# A minibinder at the helical face of an ESAT-6-like protein

The target was an ESAT-6-like protein from Nocardiaceae.

Target sequence: MLKYGFAELQALAADIKSNEAKLRETHDELKGYVNGLVSQWESGARDNYQAVQAKWDSSHEDLLQVLQTISKVVQDGAIDMQTAEDRNATAWL

Starting binder sequence: DERIARLALRYLRIIRRSARVAARLSDIFPDDPEVQAILLDAMKELKEQVDLMFENPGIPTDSPELKRLYREFLREVDEAIERAERRLRRARSR

The two are predicted to dock like this:
Amino acid sequence: MLKYGFAELQALAADIKSNEAKLRETHDELKGYVNGLVSQWESGARDNYQAVQAKWDSSHEDLLQVLQTISKVVQDGAIDMQTAEDRNATAWL
Amino acid sequence: DERIARLALRYLRIIRRSARVAARLSDIFPDDPEVQAILLDAMKELKEQVDLMFENPGIPTDSPELKRLYREFLREVDEAIERAERRLRRARSR
Repeated sequence: MLKYGFAELQALAADIKSNEAKLRETHDELKGYVNGLVSQWESGARDNYQAVQAKWDSSHEDLLQVLQTISKVVQDGAIDMQTAEDRNATAWL
Repeated sequence: DERIARLALRYLRIIRRSARVAARLSDIFPDDPEVQAILLDAMKELKEQVDLMFENPGIPTDSPELKRLYREFLREVDEAIERAERRLRRARSR
């Protein structure tokens, strides 16, 4: 049971790391093309785009940090989850 | 324009996959409040990122494929968030 669960946890952690890398690449590429397009817009529309883009960039950075946290939690968490189960059983005493 | 649409679809698909991983992890550790809080935060961040993408005037959000994927993602992630919130409340009440 536990050994089988570790294999799935490792696969999920690898998926998150891969997704983090691909999100970073895709976000950068997407931003590059949109910036190129927006360079032809009038200054008012361009300023509005830049404000929205700044929020999106900030949210993207927050998301990447959260995905990194999940990866660490998964890698460490099987041991912590085992310890928490033992602690819970002891707390009943 | 077509390149932007393809990249937006790719980005949303990766977000959806990431949300599914978080939802699966929430199912695996239903009684751990620390894990549930982290996964809940993650799913909310994934949702926020997509909502902001759809507010971006440089992205062709009227694409039928992009709109369909957005609706599917919102349904999935909102259900997962609700489950994680219930699990977190239950774990903290014990």

All structures and binding effects described here were predicted by computer, and none was measured.

## Helix 1 and the loops

The first step gave the binder tryptophan in place of both Tyr11 and Ile15, and methionine in place of Leu39. On the target, Tyr11 had hydrogen-bonded to His60 and touched Leu23, Thr26, His27 and Trp56, while Ile15 met Leu23 and Leu39 met Ile70. The result was likely a far poorer binder than the starting design. Trp15 reached the target's Leu67, but the hydrogen bond to His60 disappeared. Two bulky rings may have crowded the site.

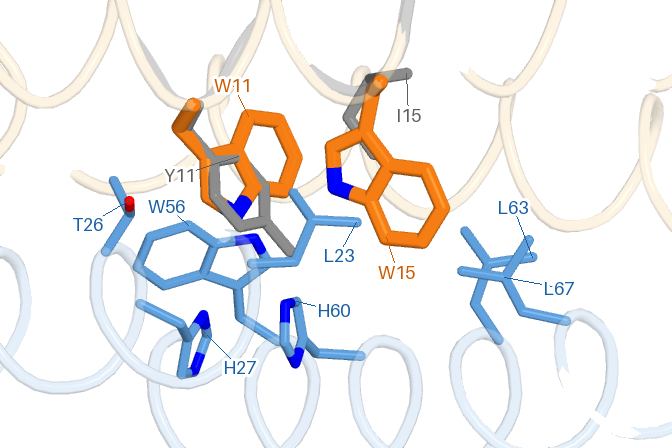
Tryptophans at binder positions 11 and 15 near Leu23, Trp56 and His60, with old side chains gray, new ones orange and target residues blue. Only one of the repeated predictions is pictured each time, with dashes for its possible hydrogen bonds; a bond that most other predictions lack is treated as absent in the text.

Next came tyrosine in place of Arg3, which lay against the target's Tyr33, and isoleucine in place of both Asp32, without steady contact, and Pro57, which rested on the target's Trp41, Tyr49 and Val52. Predicted affinity came out far behind the starting design. Ile57 met the target's Leu30 and Val34 instead, suggesting that the rigid proline had helped position its loop.

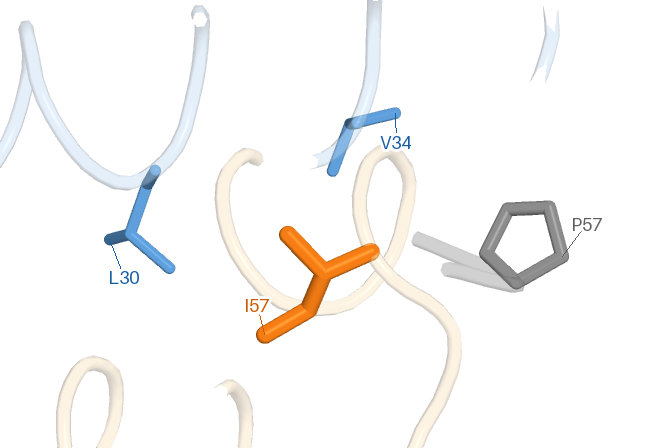
Isoleucine in place of Pro57 near the target's Leu30 and Val34, with the old binder overlaid on the new pose.

Step 3 put histidine in place of Tyr11, threonine in place of Ser18 and glycine in place of Ala42. Ser18 had hydrogen-bonded to the target's Asn19, and Ala42 had touched its Ile70. Predicted binding rose, and this variant became the template, the design on which further swaps were made. His11 hydrogen-bonded to the target's Thr26, while Thr18 kept the Asn19 bond and added packing on Leu67. Smaller residues at 11 and 42 may have let the helices settle, though no swap was isolated.

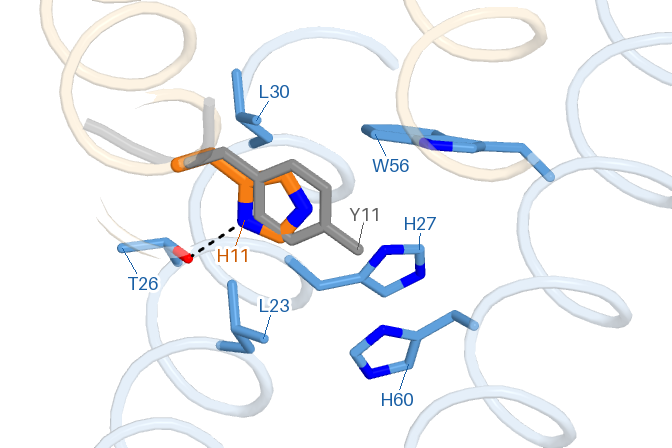
Histidine in place of Tyr11 among the target's Leu23, Thr26, His27 and Leu30.

Step 4 placed phenylalanine at Ile4 and Gln49, and isoleucine in place of Leu7. Ile4 and Leu7 had covered the target around Tyr33, and Gln49 had hydrogen-bonded to its Trp56, Ser59 and His60. This was likely a much poorer binder than the template. Phe49 packed against those same residues without the hydrogen bonds, suggesting that a ring could not substitute for the amide.

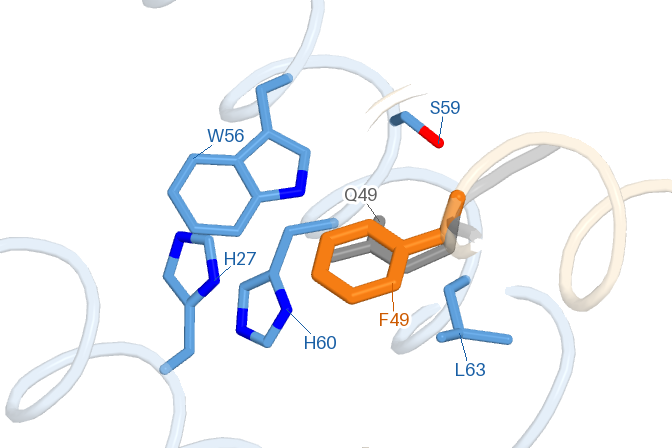
Phenylalanine in place of Gln49 beside the target's Trp56, Ser59 and His60.

Tyrosine in place of Arg3 returned, with glutamine in place of His11 and leucine in place of Asn56. Arg3, His11 and Asn56 had hydrogen-bonded to the target's Tyr33, Thr26 and Gln53, respectively. Computed affinity came out even with the template. Tyr3 bonded to the target's Glu29, Gln11 touched Thr26 and Leu30, and Leu56 met Val34 and Trp56. None of the old bonds appeared essential, and Tyr3 now seemed an unlikely cause of the loss in step 2.

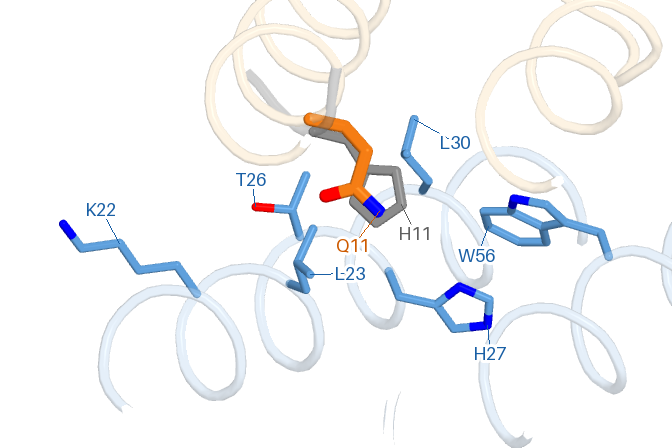
Glutamine in place of His11 near the target's Thr26 and Leu30.

## The face around the target's Thr26 and Leu30

Step 6 combined alanine in place of Arg10, aspartate in place of His11 and arginine in place of Val21. Arg10 had formed a salt bridge with the target's Glu29, and Val21 had packed on its Leu12 and Ile16. Modelled binding dropped. Ala10 lost contact, Asp11 kept only the bond to Thr26, and Arg21 paired with the target's Asp15. Lost packing, or a charge over the greasy Leu12 patch, may have outweighed that new salt bridge.

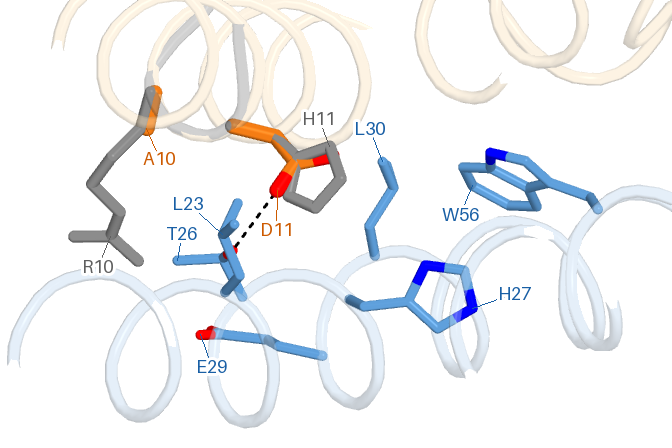
Aspartate in place of His11 and alanine in place of Arg10 near the target's Thr26 and Glu29.

The next variant had lysine in place of Arg10, methionine in place of Arg17 and glycine in place of Val35. Arg17 had sat near the target's like-charged Lys22, and Val35 had grazed its Val73. The binder was likely on par with the template. Lys10 touched Thr26 without bridging to Glu29, so that salt bridge was either minor or offset by removing the repulsion at 17.

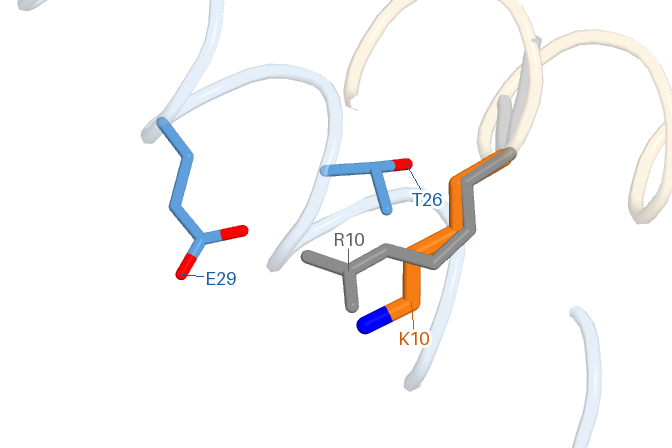
Lysine in place of Arg10 beside the target's Thr26 and Glu29.

Step 8 introduced phenylalanine in place of Ala8, arginine in place of Met53 and glutamine in place of Glu55. Met53 had packed on the target's Trp56, while Ala8 and Glu55 only brushed its Leu30 and Val52. Predicted affinity fell behind the template. Phe8 packed on Leu30 and Arg53 stayed on Trp56, but the binder's Gln49 lost hydrogen bonds involving the backbone. Added bulk or charge may have disturbed the fit.

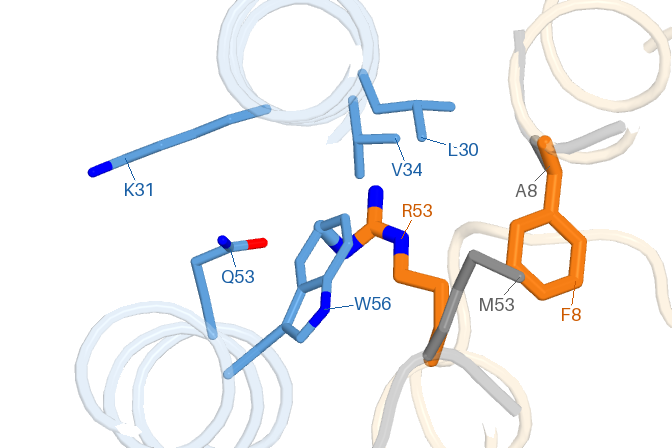
Arginine in place of Met53 and phenylalanine in place of Ala8 near the target's Leu30 and Trp56.

Valine was then tried in place of both His11 and Ile38, with asparagine in place of Arg24. Ile38 had lain on the target's Thr69 and Ile70, and Arg24 had bridged to its Glu8. Predicted binding stayed level, but the pose changed. Val11 now met the target's Tyr33, Val34 and Leu37, Asn24 its Asn19, and Val38 its Asp62 and Leu63. The tie therefore said little about the original sites.

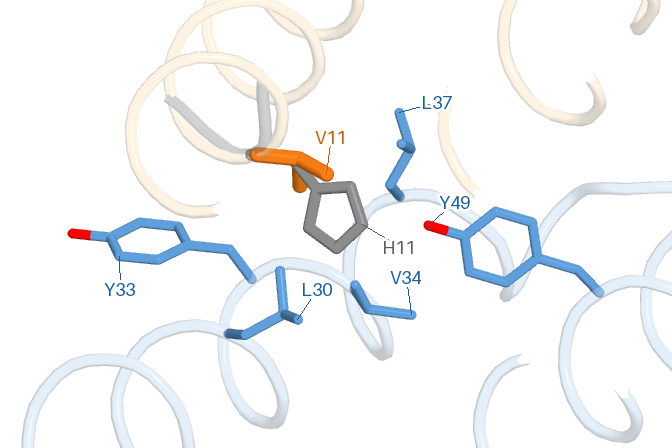
Valine in place of His11 near the target's Tyr33, Val34 and Leu37, with the old binder overlaid on the new pose.

## Helix 2 and the adjoining part of helix 1

Step 10 put tryptophan in place of Thr18, histidine in place of Glu45 and tyrosine in place of Glu55. Thr18 had bonded to the target's Asn19, Glu45 had lain on its Leu63 and Val66 near the like-charged Asp62, and Glu55 made little contact. The variant was likely a far poorer binder. His45 kept the packing, but Trp18 lost the Asn19 bond and pressed against the target's Ile16, Glu20 and Leu67. That space probably suited only a small side chain.

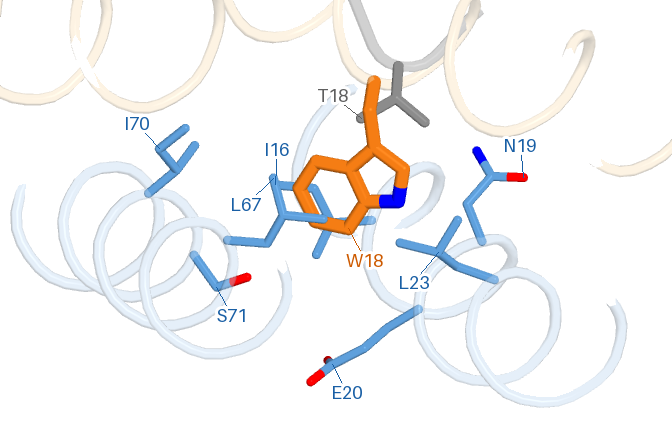
Tryptophan in place of Thr18 among the target's Ile16, Asn19, Glu20 and Leu67.

Threonine in place of Ile28, glycine in place of Ile38 and histidine in place of Leu46 followed. These residues had packed on the target's Leu9, Thr69 and Ile70, and Leu63, respectively. Computed affinity came out behind the template. Thr28 only skimmed the target's Met1 and Tyr4, Gly38 made no steady contact, and His46 set a polar ring on Leu63. Reduced hydrophobic cover was the likely cost.

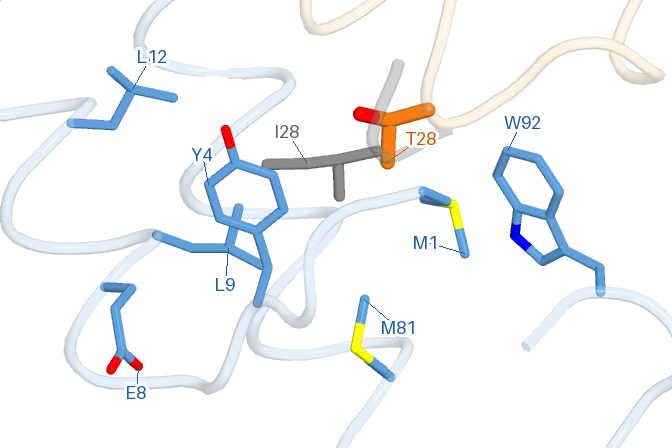
Threonine in place of Ile28 near the target's Met1, Tyr4 and Leu9.

Step 12 used valine in place of Ile38, methionine in place of Leu52 and serine in place of Met53. Leu52 had touched the target's Lys55 and, like Met53, its Trp56. Expected binding stayed level. Val38 and Met52 preserved the earlier packing, and Ser53 hydrogen-bonded to Trp56, perhaps compensating for its smaller surface.

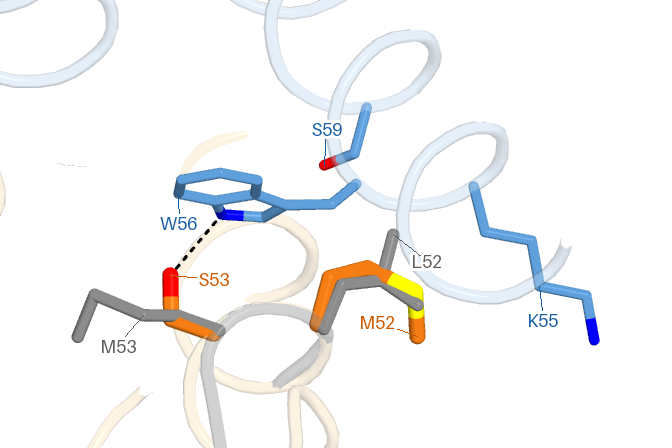
Methionine in place of Leu52 and serine in place of Met53 by the target's Lys55, Trp56 and Ser59.

## Positions 10 and 11 and the interface margins

Aspartate in place of His11 recurred, now with isoleucine in place of Val21 and alanine in place of Pro30, a loop residue without steady contact. This binder was likely on par with the template. Asp11 touched only the target's Thr26, while Ile21 kept Leu12 and Ile16 covered and reached Asp15. Aspartate alone thus seemed unlikely to explain step 6.

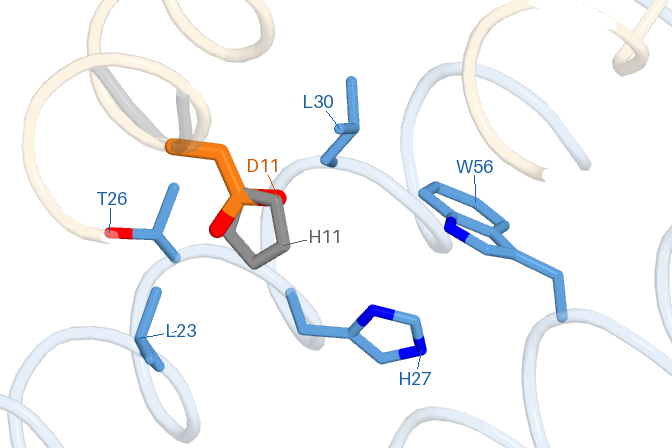
Aspartate in place of His11 near the target's Leu23, Thr26 and His27.

Step 14 brought aspartate in place of both Arg10 and Glu48, and asparagine in place of Pro30. Arg10 had paired with the target's Glu29, and Glu48 had grazed its Ser59. Predicted affinity came out even. Asp10 barely reached Thr26, and the other contacts at the swapped sites were much as before. Tolerance of this charge reversal again suggested that the Glu29 bridge was dispensable.

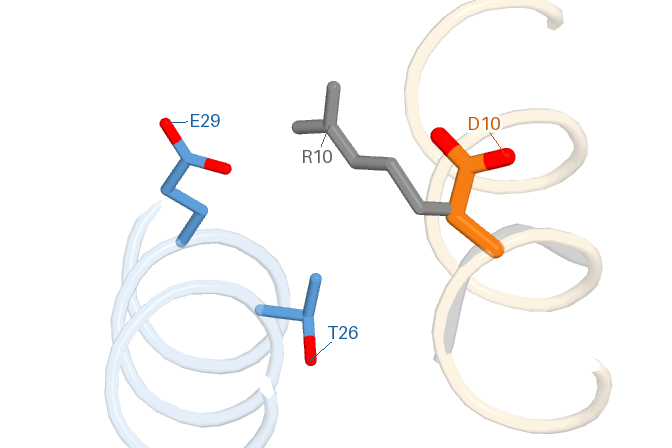
Aspartate in place of Arg10 near the target's Thr26 and Glu29.

Tyrosine then went back in place of His11, with aspartate in place of both Glu55 and Asn56. His11 had bonded to the target's Thr26, and Asn56 to its Gln53, while Glu55 barely reached the target. Modelled binding held level. Tyr11 recovered its bond to the target's His60, and Asp56 bonded to Tyr49. The gain in step 3 may therefore have owed more to Thr18 or Gly42 than to histidine.

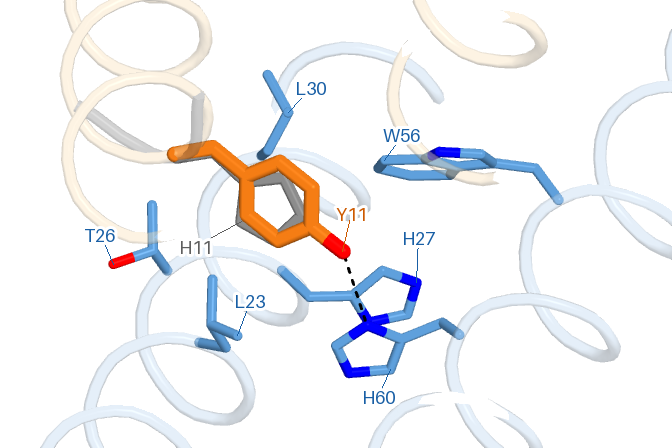
Tyrosine in place of His11 among the target's Thr26, Trp56 and His60.

## The target's Ser59 to Val74 helix and the opposite face

Step 16 put methionine in place of Val35, leucine in place of Glu45 and isoleucine in place of Leu52. Val35 had hardly reached the target's Val73, Glu45 had faced its Asp62, and Leu52 had lain on Lys55 and Trp56. The result was likely a better binder, and it became the template. Met35 packed on the target's Val74, Leu45 covered Asp62, Leu63 and Val66, and Ile52 kept the old contacts. The binder's Glu48 and Glu55 also engaged the target's Ser59 and Lys55. Exchanging charge repulsion for hydrophobic packing plausibly helped, though the swaps were not separated.

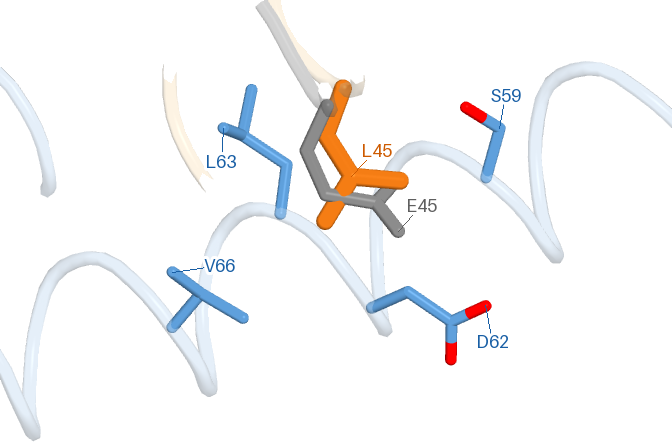
Leucine in place of Glu45 against the target's Asp62, Leu63 and Val66.

This template received valine in place of Ile4, alanine in place of Arg10 and asparagine in place of His11. Ile4 had touched the target's Tyr33 and Val34, and the other two its Thr26. Computed affinity came out even. Val4 retained Val34, Ala10 lost contact, and Asn11 kept the Thr26 hydrogen bond. With Ala10 also tolerated, Arg21 became the likeliest liability in step 6.

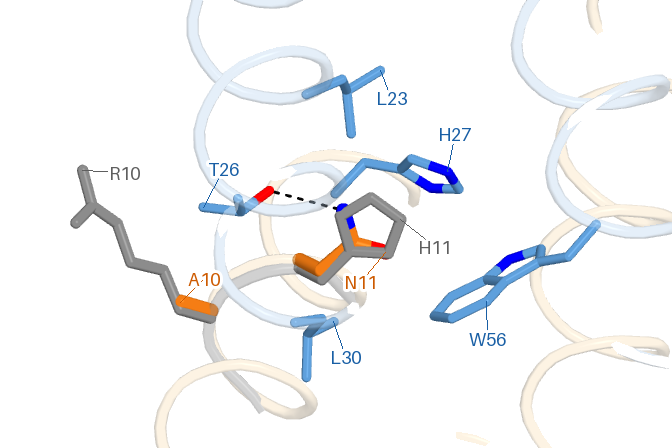
Asparagine in place of His11 and alanine in place of Arg10 near the target's Thr26 and Leu30.

Step 18 introduced asparagine in place of Leu25, leucine in place of Ile28 and glutamine in place of Leu45. On the target, Leu25 had covered Leu12 and Val74, Ile28 had met Tyr4 and Leu9, and Leu45 had spanned Asp62, Leu63 and Val66. Predicted binding dropped sharply. Asn25 stayed against the same greasy residues, Leu28 lost Leu9, and Gln45 retained only Leu63. Burying polar amides against hydrocarbon was probably costly.

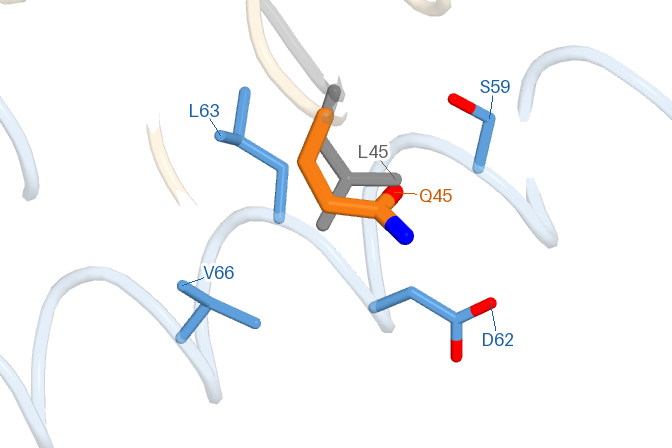
Glutamine in place of Leu45 near the target's Asp62, Leu63 and Val66.

Step 19 had methionine in place of Ile38, lysine in place of Glu48 and leucine in place of Ile52. Ile38 had packed on the target's Val66, Thr69 and Ile70, Glu48 had bonded to Ser59, and Ile52 had touched Lys55 and Trp56. The binder was likely on par with the template. Met38 traded Val66 for Val73, Lys48 lost the hydrogen bond, and Leu52 packed as before. Neither that bond nor isoleucine at 52 seemed central to the earlier gain.

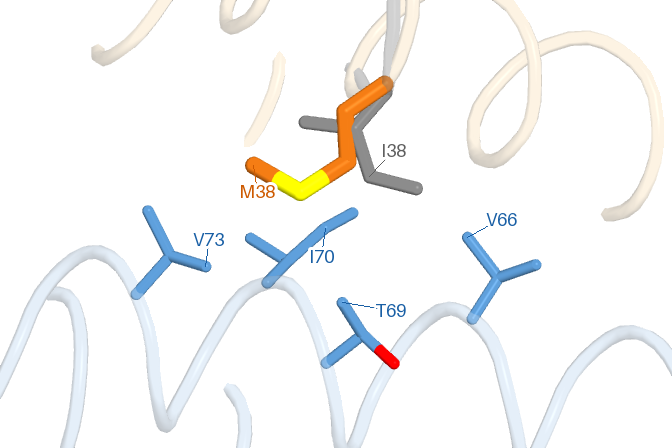
Methionine in place of Ile38 along the target's Val66, Thr69, Ile70 and Val73.

## What the target favors

The best design was the template from step 16, carrying His11, Thr18, Met35, Gly42, Leu45 and Ile52. It had a confidently modelled interface and was predicted to bind far better than the starting design.

Final binder sequence: DERIARLALRHLRIIRRTARVAARLSDIFPDDPEMQAILLDGMKLLKEQVDIMFENPGIPTDSPELKRLYREFLREVDEAIERAERRLRRARSR

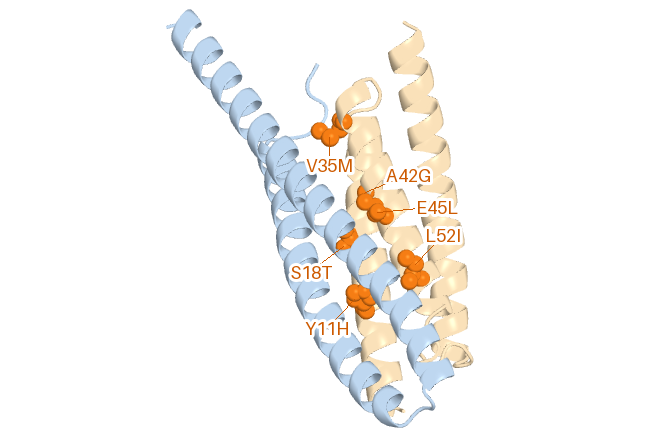
The final complex, with the target pale blue, the binder pale orange and side chains that differ from the start as orange spheres.

Because swaps came in groups, these preferences are inferences. The predictions favored hydrophobic side chains at binder positions 21, 25 and 28, over the target's Leu9, Leu12 and Ile16, and at 35, 38, 45 and 46, along its Leu63, Val66, Ile70 and Val74. They also favored a small hydrogen-bonding residue at 18 facing the target's Asn19, glutamine at 49 by its Trp56 and Ser59, an aliphatic residue at 52, and proline at 57 against its Trp41 and Tyr49.

Binder positions 3, 10, 11, 48 and 56 tolerated varied chemistry. The predictions argued against tryptophan at 11, 15 or 18, phenylalanine at 49, arginine at 21 or 53, an acid facing the target's Asp62, and polar or truncated side chains over its hydrophobic patches.